Scientist: The target is the BsuBI/PstI restriction endonuclease HTH domain-containing protein from Actinomycetes.

Target sequence: MGRLPKRLNPDNPLHAFAIELRILRERAGSAGAEKTTCGTAGINRTTYFAWLAGKQLPGRDALERTVRVWGGDPRYWVERRRQAEAALVDYSAQRQMKVAALASQEVATVQRPEAATVQPPPVRLPRQIAELEVSPQFDTERRKRIEEGRGLLRAIGFDDERSNERSAYVLLSLLALGPETPWAQAQMPVLGVRGIMIWVFDNYRKAYAPNSRESIRRLTLHQFCAAGFVIANPDRPDRPVNSPSWCYQLAQSYYPLLCSYGTERFEGTLQRLKSENLGIDVSSYAY

Starting minibinder: MEEILKEILKALLKLKEIILAIIEEMAKQGATEEDTAAQDQALMNTMEIYLAVEKPRIEVRRRSQ

Colleague: All structures and effects on binding here are a model's informed guesses, not measurements.

Scientist: What happens with the binder substitutions Leu13 to Pro, Glu48 to Met and Ile49 to Leu?

Colleague: They are predicted to weaken binding greatly, leaving no reliable pose. Leu13 originally rests against the target's Ala130, while the other two make little or no contact. Proline may disrupt the first helix, though this variant cannot separate the three.

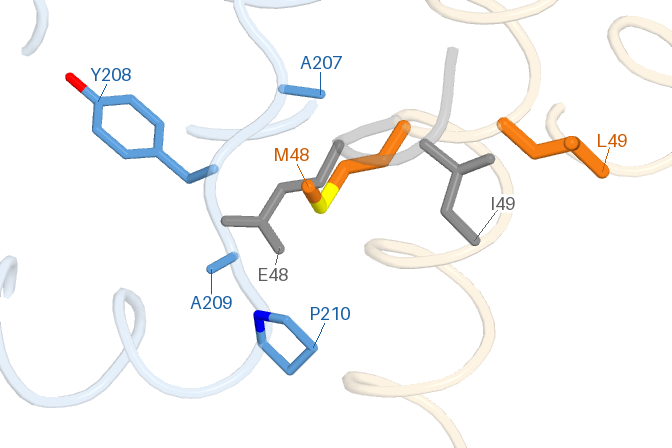
Glu48 to Met and Ile49 to Leu near the target's Ala207 and Ala209, with old side chains gray, new ones orange and target residues blue. Only one of the repeated predictions is pictured each time, with dashes for its possible hydrogen bonds; the text follows the consensus of the predictions, so the two can differ.

Scientist: And Glu33 to Ile with Thr46 to Trp?

Colleague: This pair is predicted to strengthen binding and becomes the working design. Position 33 trades a salt bridge with the target's Arg217 for packing against Arg213 and Pro244, plus a backbone hydrogen bond with Asn242. Trp46 reaches the target's Phe201, where threonine had no steady contact. Either may help by burying nonpolar surface.

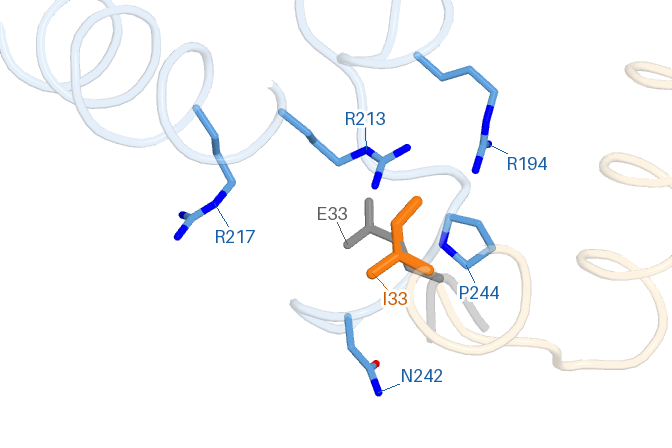
Glu33 to Ile beside the target's Arg213, Arg217, Asn242 and Pro244.

Scientist: What about Leu13 to Pro alone?

Colleague: Predicted binding weakens sharply, and the placement becomes uncertain. Leu13 has no steady target contact in the working design, so the likely cause is proline distorting the helix, since it cannot donate a backbone hydrogen bond.

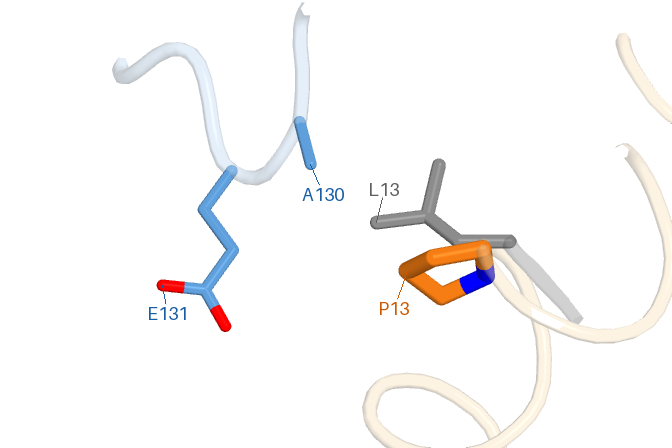
Leu13 to Pro near the target's Ala130 and Glu131.

Scientist: Lys16 to Leu?

Colleague: It is predicted to weaken binding severely, with no dependable pose. Lys16 forms a salt bridge with the target's Asp202, which uncharged leucine cannot replace.

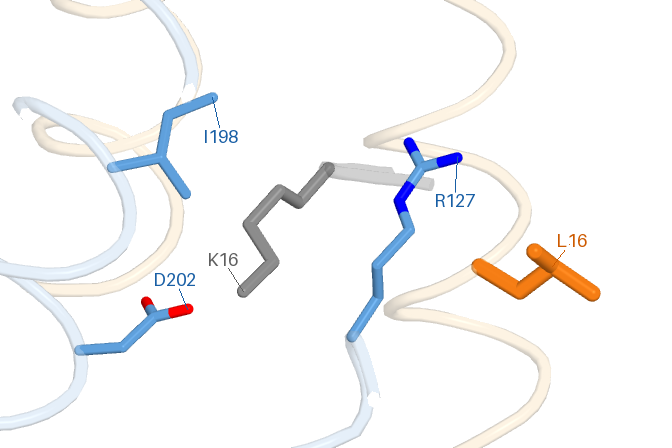
Lys16 to Leu near the target's Arg127, Ile198 and Asp202.

Scientist: How do Leu20 to Met, Ile33 to Glu and Ile58 to Phe fare?

Colleague: They are predicted to weaken binding. Met20 keeps leucine's contact with the target's Ile198, and Phe58 touches Phe138 as well as Val134. Glu33 regains the target's Arg217 but loses Pro244 and Asn242 and sits near the like-charged Glu214, a plausible cost.

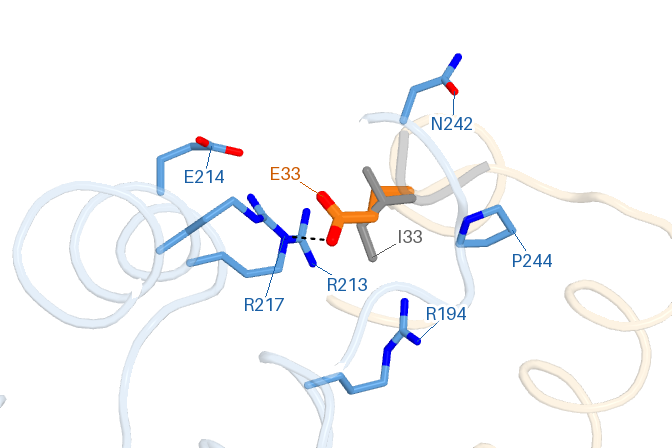
Ile33 to Glu among the target's Arg213, Glu214, Arg217 and Pro244.

Scientist: Glu34 to Asp with Leu43 to Gln?

Colleague: The model predicts much weaker binding and cannot settle on a pose. Glu34 only grazes the target's Asn242, whereas Leu43 lies against Arg194. Polar glutamine may be a poor partner for that arginine's hydrocarbon stem.

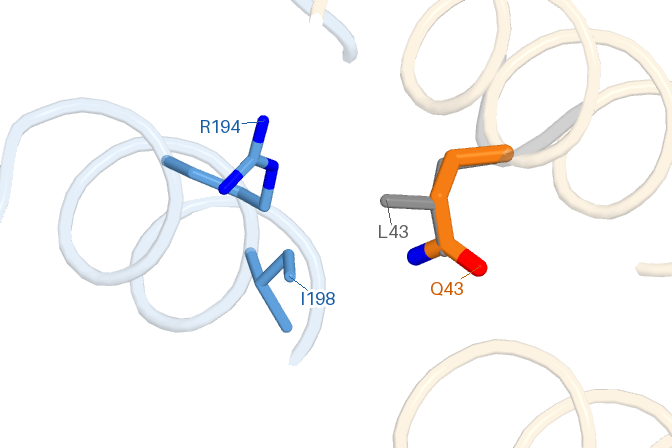
Leu43 to Gln beside the target's Arg194 and Ile198.

Scientist: Suppose we take Leu20 to Trp and Glu24 to Tyr.

Colleague: Binding is predicted to weaken greatly, with no convincing placement. Leu20 fits against the target's Ile198, and Glu24 brushes Arg127. Two bulky rings may crowd this edge of the site.

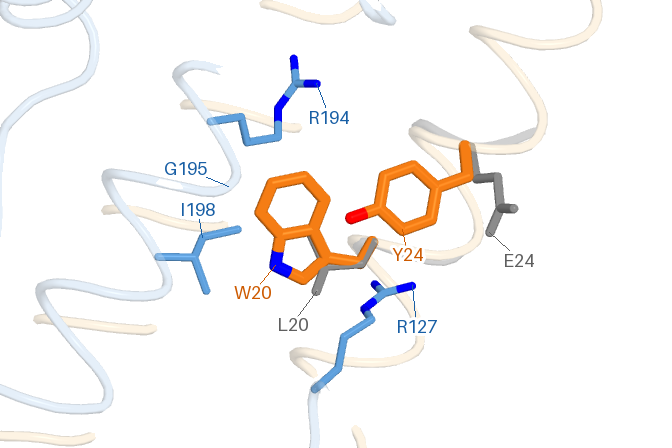
Leu20 to Trp and Glu24 to Tyr near the target's Arg127 and Ile198.

Scientist: What does Thr36 to Glu do?

Colleague: It is predicted to strengthen binding and joins the working design. Threonine's hydrogen bond to the target's Arg194 gives way to one involving backbone. The binder's Gln39 also bonds to Arg194, while Leu43 and Tyr50 gain the target's Ile198 and Leu132, although some packing elsewhere is lost. Negative charge probably suits this arginine-rich patch.

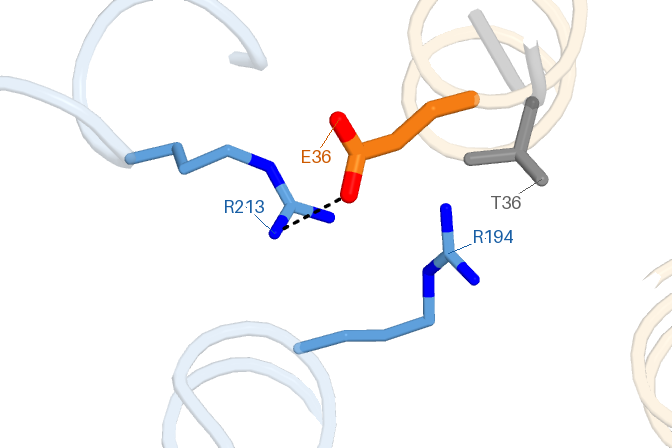
Thr36 to Glu beside the target's Arg194 and Arg213.

Scientist: Leu43 to Phe together with Met47 to Phe?

Colleague: Predicted binding weakens drastically, and no clear pose emerges. Leu43 covers the target's Arg194 and Ile198, and Met47 nestles among Ile198, Phe201 and Ala207. Rigid rings may not fit where these slimmer chains do.

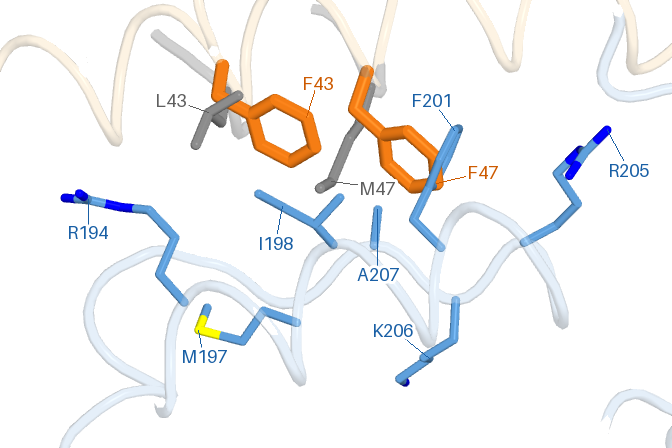
Leu43 to Phe and Met47 to Phe near the target's Arg194, Ile198, Phe201 and Ala207.

Scientist: And Glu36 to Ile with Glu54 to Asn?

Colleague: That variant is predicted to weaken binding greatly, leaving the pose unresolved. Glu36 hydrogen-bonds with the target's Arg194, and Glu54 forms a salt bridge with Arg205. Both substitutions remove negative charge near an arginine, so either could be responsible.

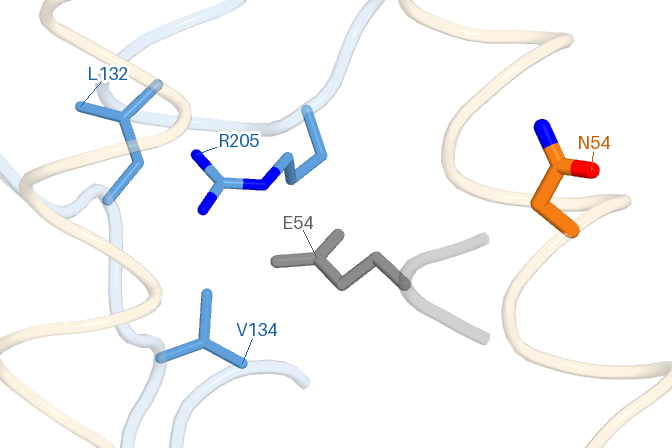
Glu54 to Asn near the target's Arg205.

Scientist: What about Leu51 to Phe and Glu54 to Lys?

Colleague: Far weaker binding is predicted, without a trustworthy pose. Leu51 sits against the target's Phe201 and Arg205, where a ring may be too large. Lys54 would replace attraction to Arg205 with repulsion.

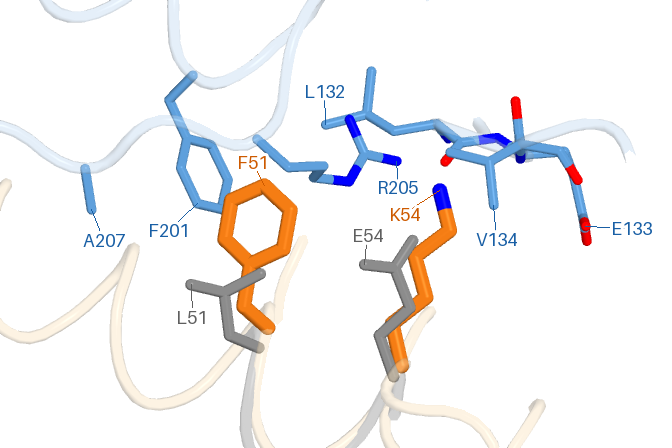
Leu51 to Phe and Glu54 to Lys beside the target's Phe201 and Arg205.

Scientist: Lys10 to Ala, Met47 to Lys and Leu51 to Arg?

Colleague: These are predicted to weaken binding severely, and the model cannot place the binder reliably. Lys10 only skims the target's Glu131. The other two substitutions put positive charges into the nonpolar packing around the target's Phe201, close to Arg205, which is probably costly.

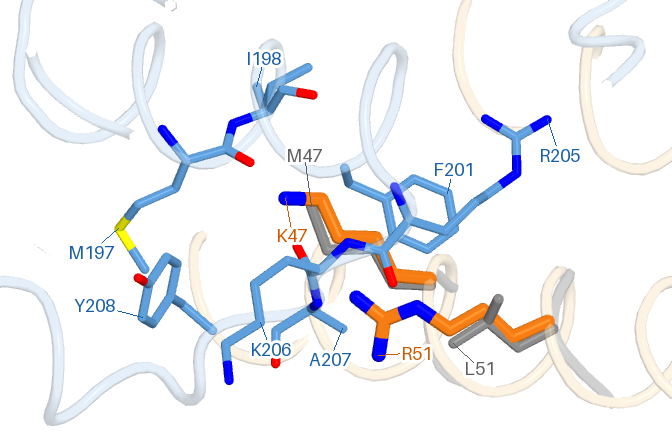
Met47 to Lys and Leu51 to Arg around the target's Phe201 and Arg205.

Scientist: How about Leu13 to Phe with Glu54 to Asp?

Colleague: Binding is predicted to weaken greatly. Position 13 moves from the target's Glu131 and Leu132 to Ala130, and the binder's Tyr50 shifts from Leu132 to Arg205. Asp54 keeps the charge but scarcely reaches Arg205, suggesting that length matters too.

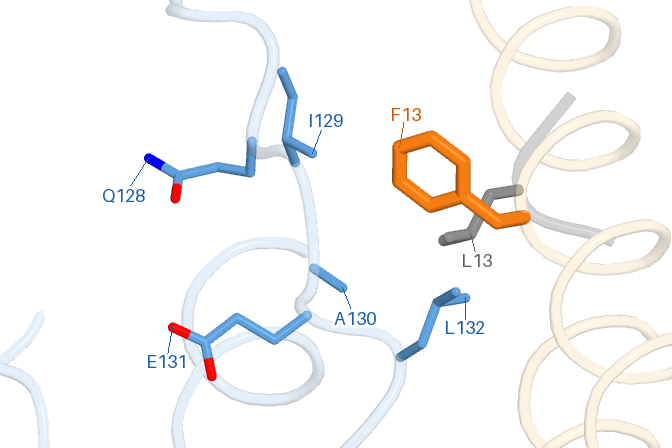
Leu13 to Phe near the target's Ala130, Glu131 and Leu132.

Scientist: Glu36 to Arg and Gln41 to Arg?

Colleague: The pair is predicted to weaken binding. The pose shifts, with Arg36 meeting the target's Pro120 and Arg41 leaving the fringe of Pro210 for Arg194. The binder's Glu34 gains salt bridges with the target's Arg236 and Arg239, but Gln39 and Asp40 lose their bonds to Arg194, perhaps because the added charges repel it.

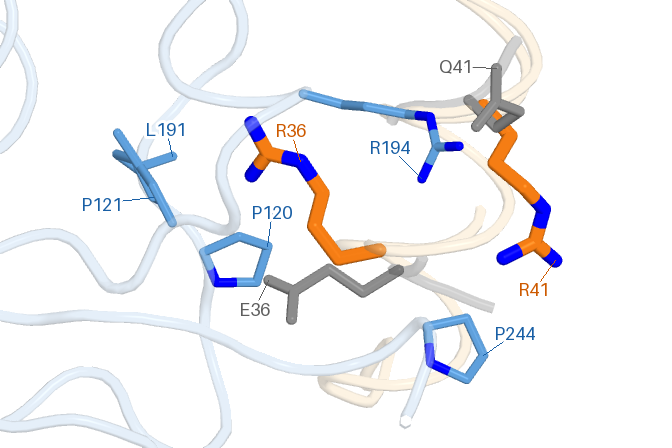
Glu36 to Arg and Gln41 to Arg near the target's Pro120 and Arg194.

Scientist: What follows from Lys6 to Leu, Leu13 to Ile and Leu43 to Ala?

Colleague: They are predicted to weaken binding sharply, with no credible pose. Lys6 hardly meets the target, but Leu13 contacts its Glu131 and Leu132, and Leu43 its Arg194 and Ile198. Alanine may leave a gap, and isoleucine's different branching could also hurt.

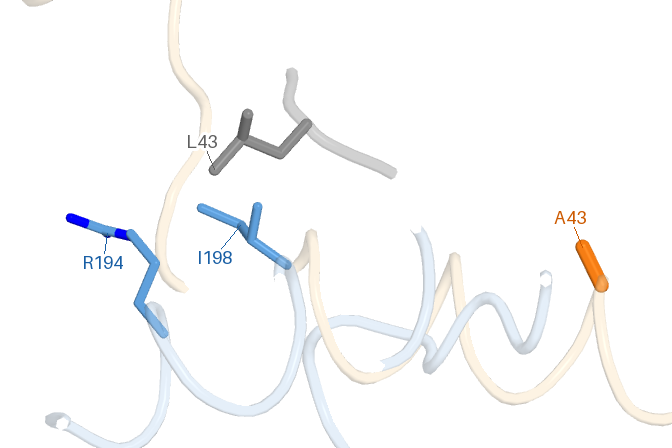
Leu43 to Ala beside the target's Arg194 and Ile198.

Scientist: And Glu36 to Arg by itself?

Colleague: It is predicted to weaken binding. The binder adopts a different pose, with position 36 leaving the target's Arg194 for Pro120. This substitution is thus unfavorable even alone, consistent with charge repulsion.

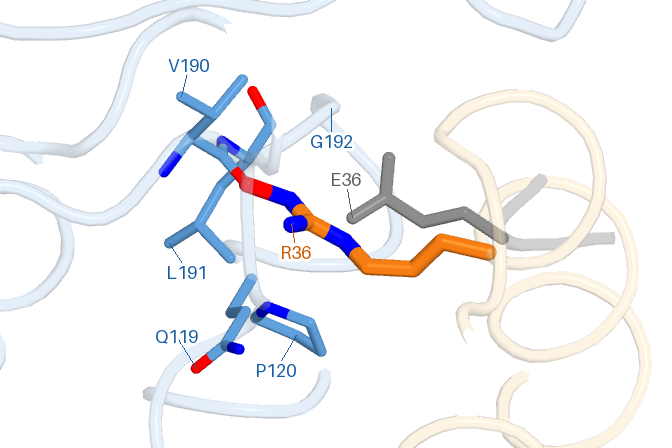
Glu36 to Arg near the target's Gln119, Pro120 and Leu191.

Scientist: What about Gln39 to Glu, Met44 to Tyr and Arg57 to Tyr?

Colleague: Together they are predicted to strengthen binding, and all enter the working design. Glu39 turns a hydrogen bond with the target's Arg194 into a salt bridge. Tyr44 keeps methionine's contacts with the target's Ala207, Ala209 and Pro210 and adds Tyr208. Tyr57 exchanges a salt bridge with the target's Glu133 for a hydrogen bond. The added charge pairing and broader packing may both help, but no substitution is isolated.

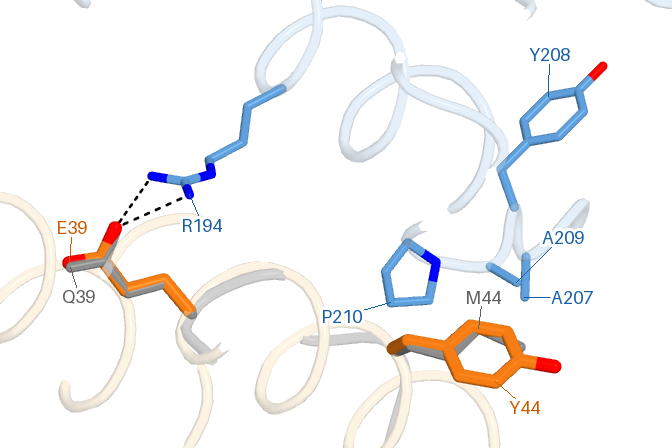
Gln39 to Glu and Met44 to Tyr beside the target's Arg194 and Ala207 through Pro210.

Scientist: Which design is best overall?

Colleague: That one, carrying Ile33, Glu36, Glu39, Tyr44, Trp46 and Tyr57. It is predicted to bind far more strongly than the starting design, with a confidently modelled interface.

Final sequence: MEEILKEILKALLKLKEIILAIIEEMAKQGATIEDEAAEDQALYNWMEIYLAVEKPYIEVRRRSQ

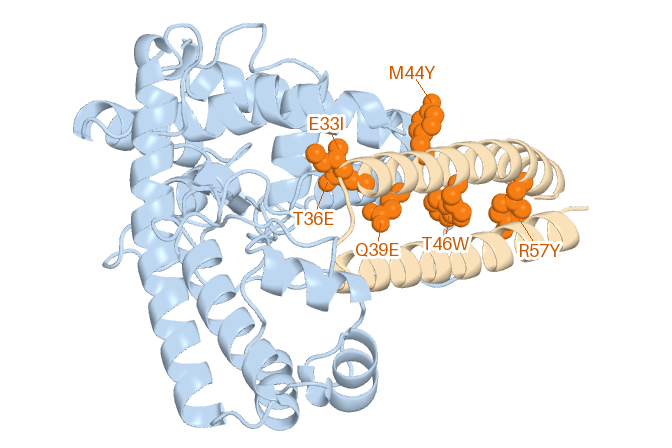
The final complex, with the target pale blue, the binder pale orange and the substituted side chains as orange spheres.

Scientist: So what does this target want from a binder?

Colleague: The predictions favor a nonpolar core bordered by complementary charges. The binder's Leu43, Trp46, Met47, Tyr50 and Leu51 cover the target's Ile198 and Phe201 patch, Tyr44 lies along the Ala207 to Pro210 loop, and Leu13 meets the loop around Ala130. Around them, the binder's acidic Glu36, Glu39 and Asp40 face the target's Arg194 and Arg213. Binder Glu54 reaches target Arg205, Lys16 pairs with Asp202, and Tyr57 and Arg61 engage Glu133.

The predictions argue against proline at binder position 13, losing the positive charge at 16 and putting arginine at 36. Less certainly, because these substitutions come in combinations, they favor keeping isoleucine at 33 and glutamate at 54, and avoiding bulky rings at 20, 43, 47 and 51, a small or polar residue at 43, and positive charges at 47 and 51.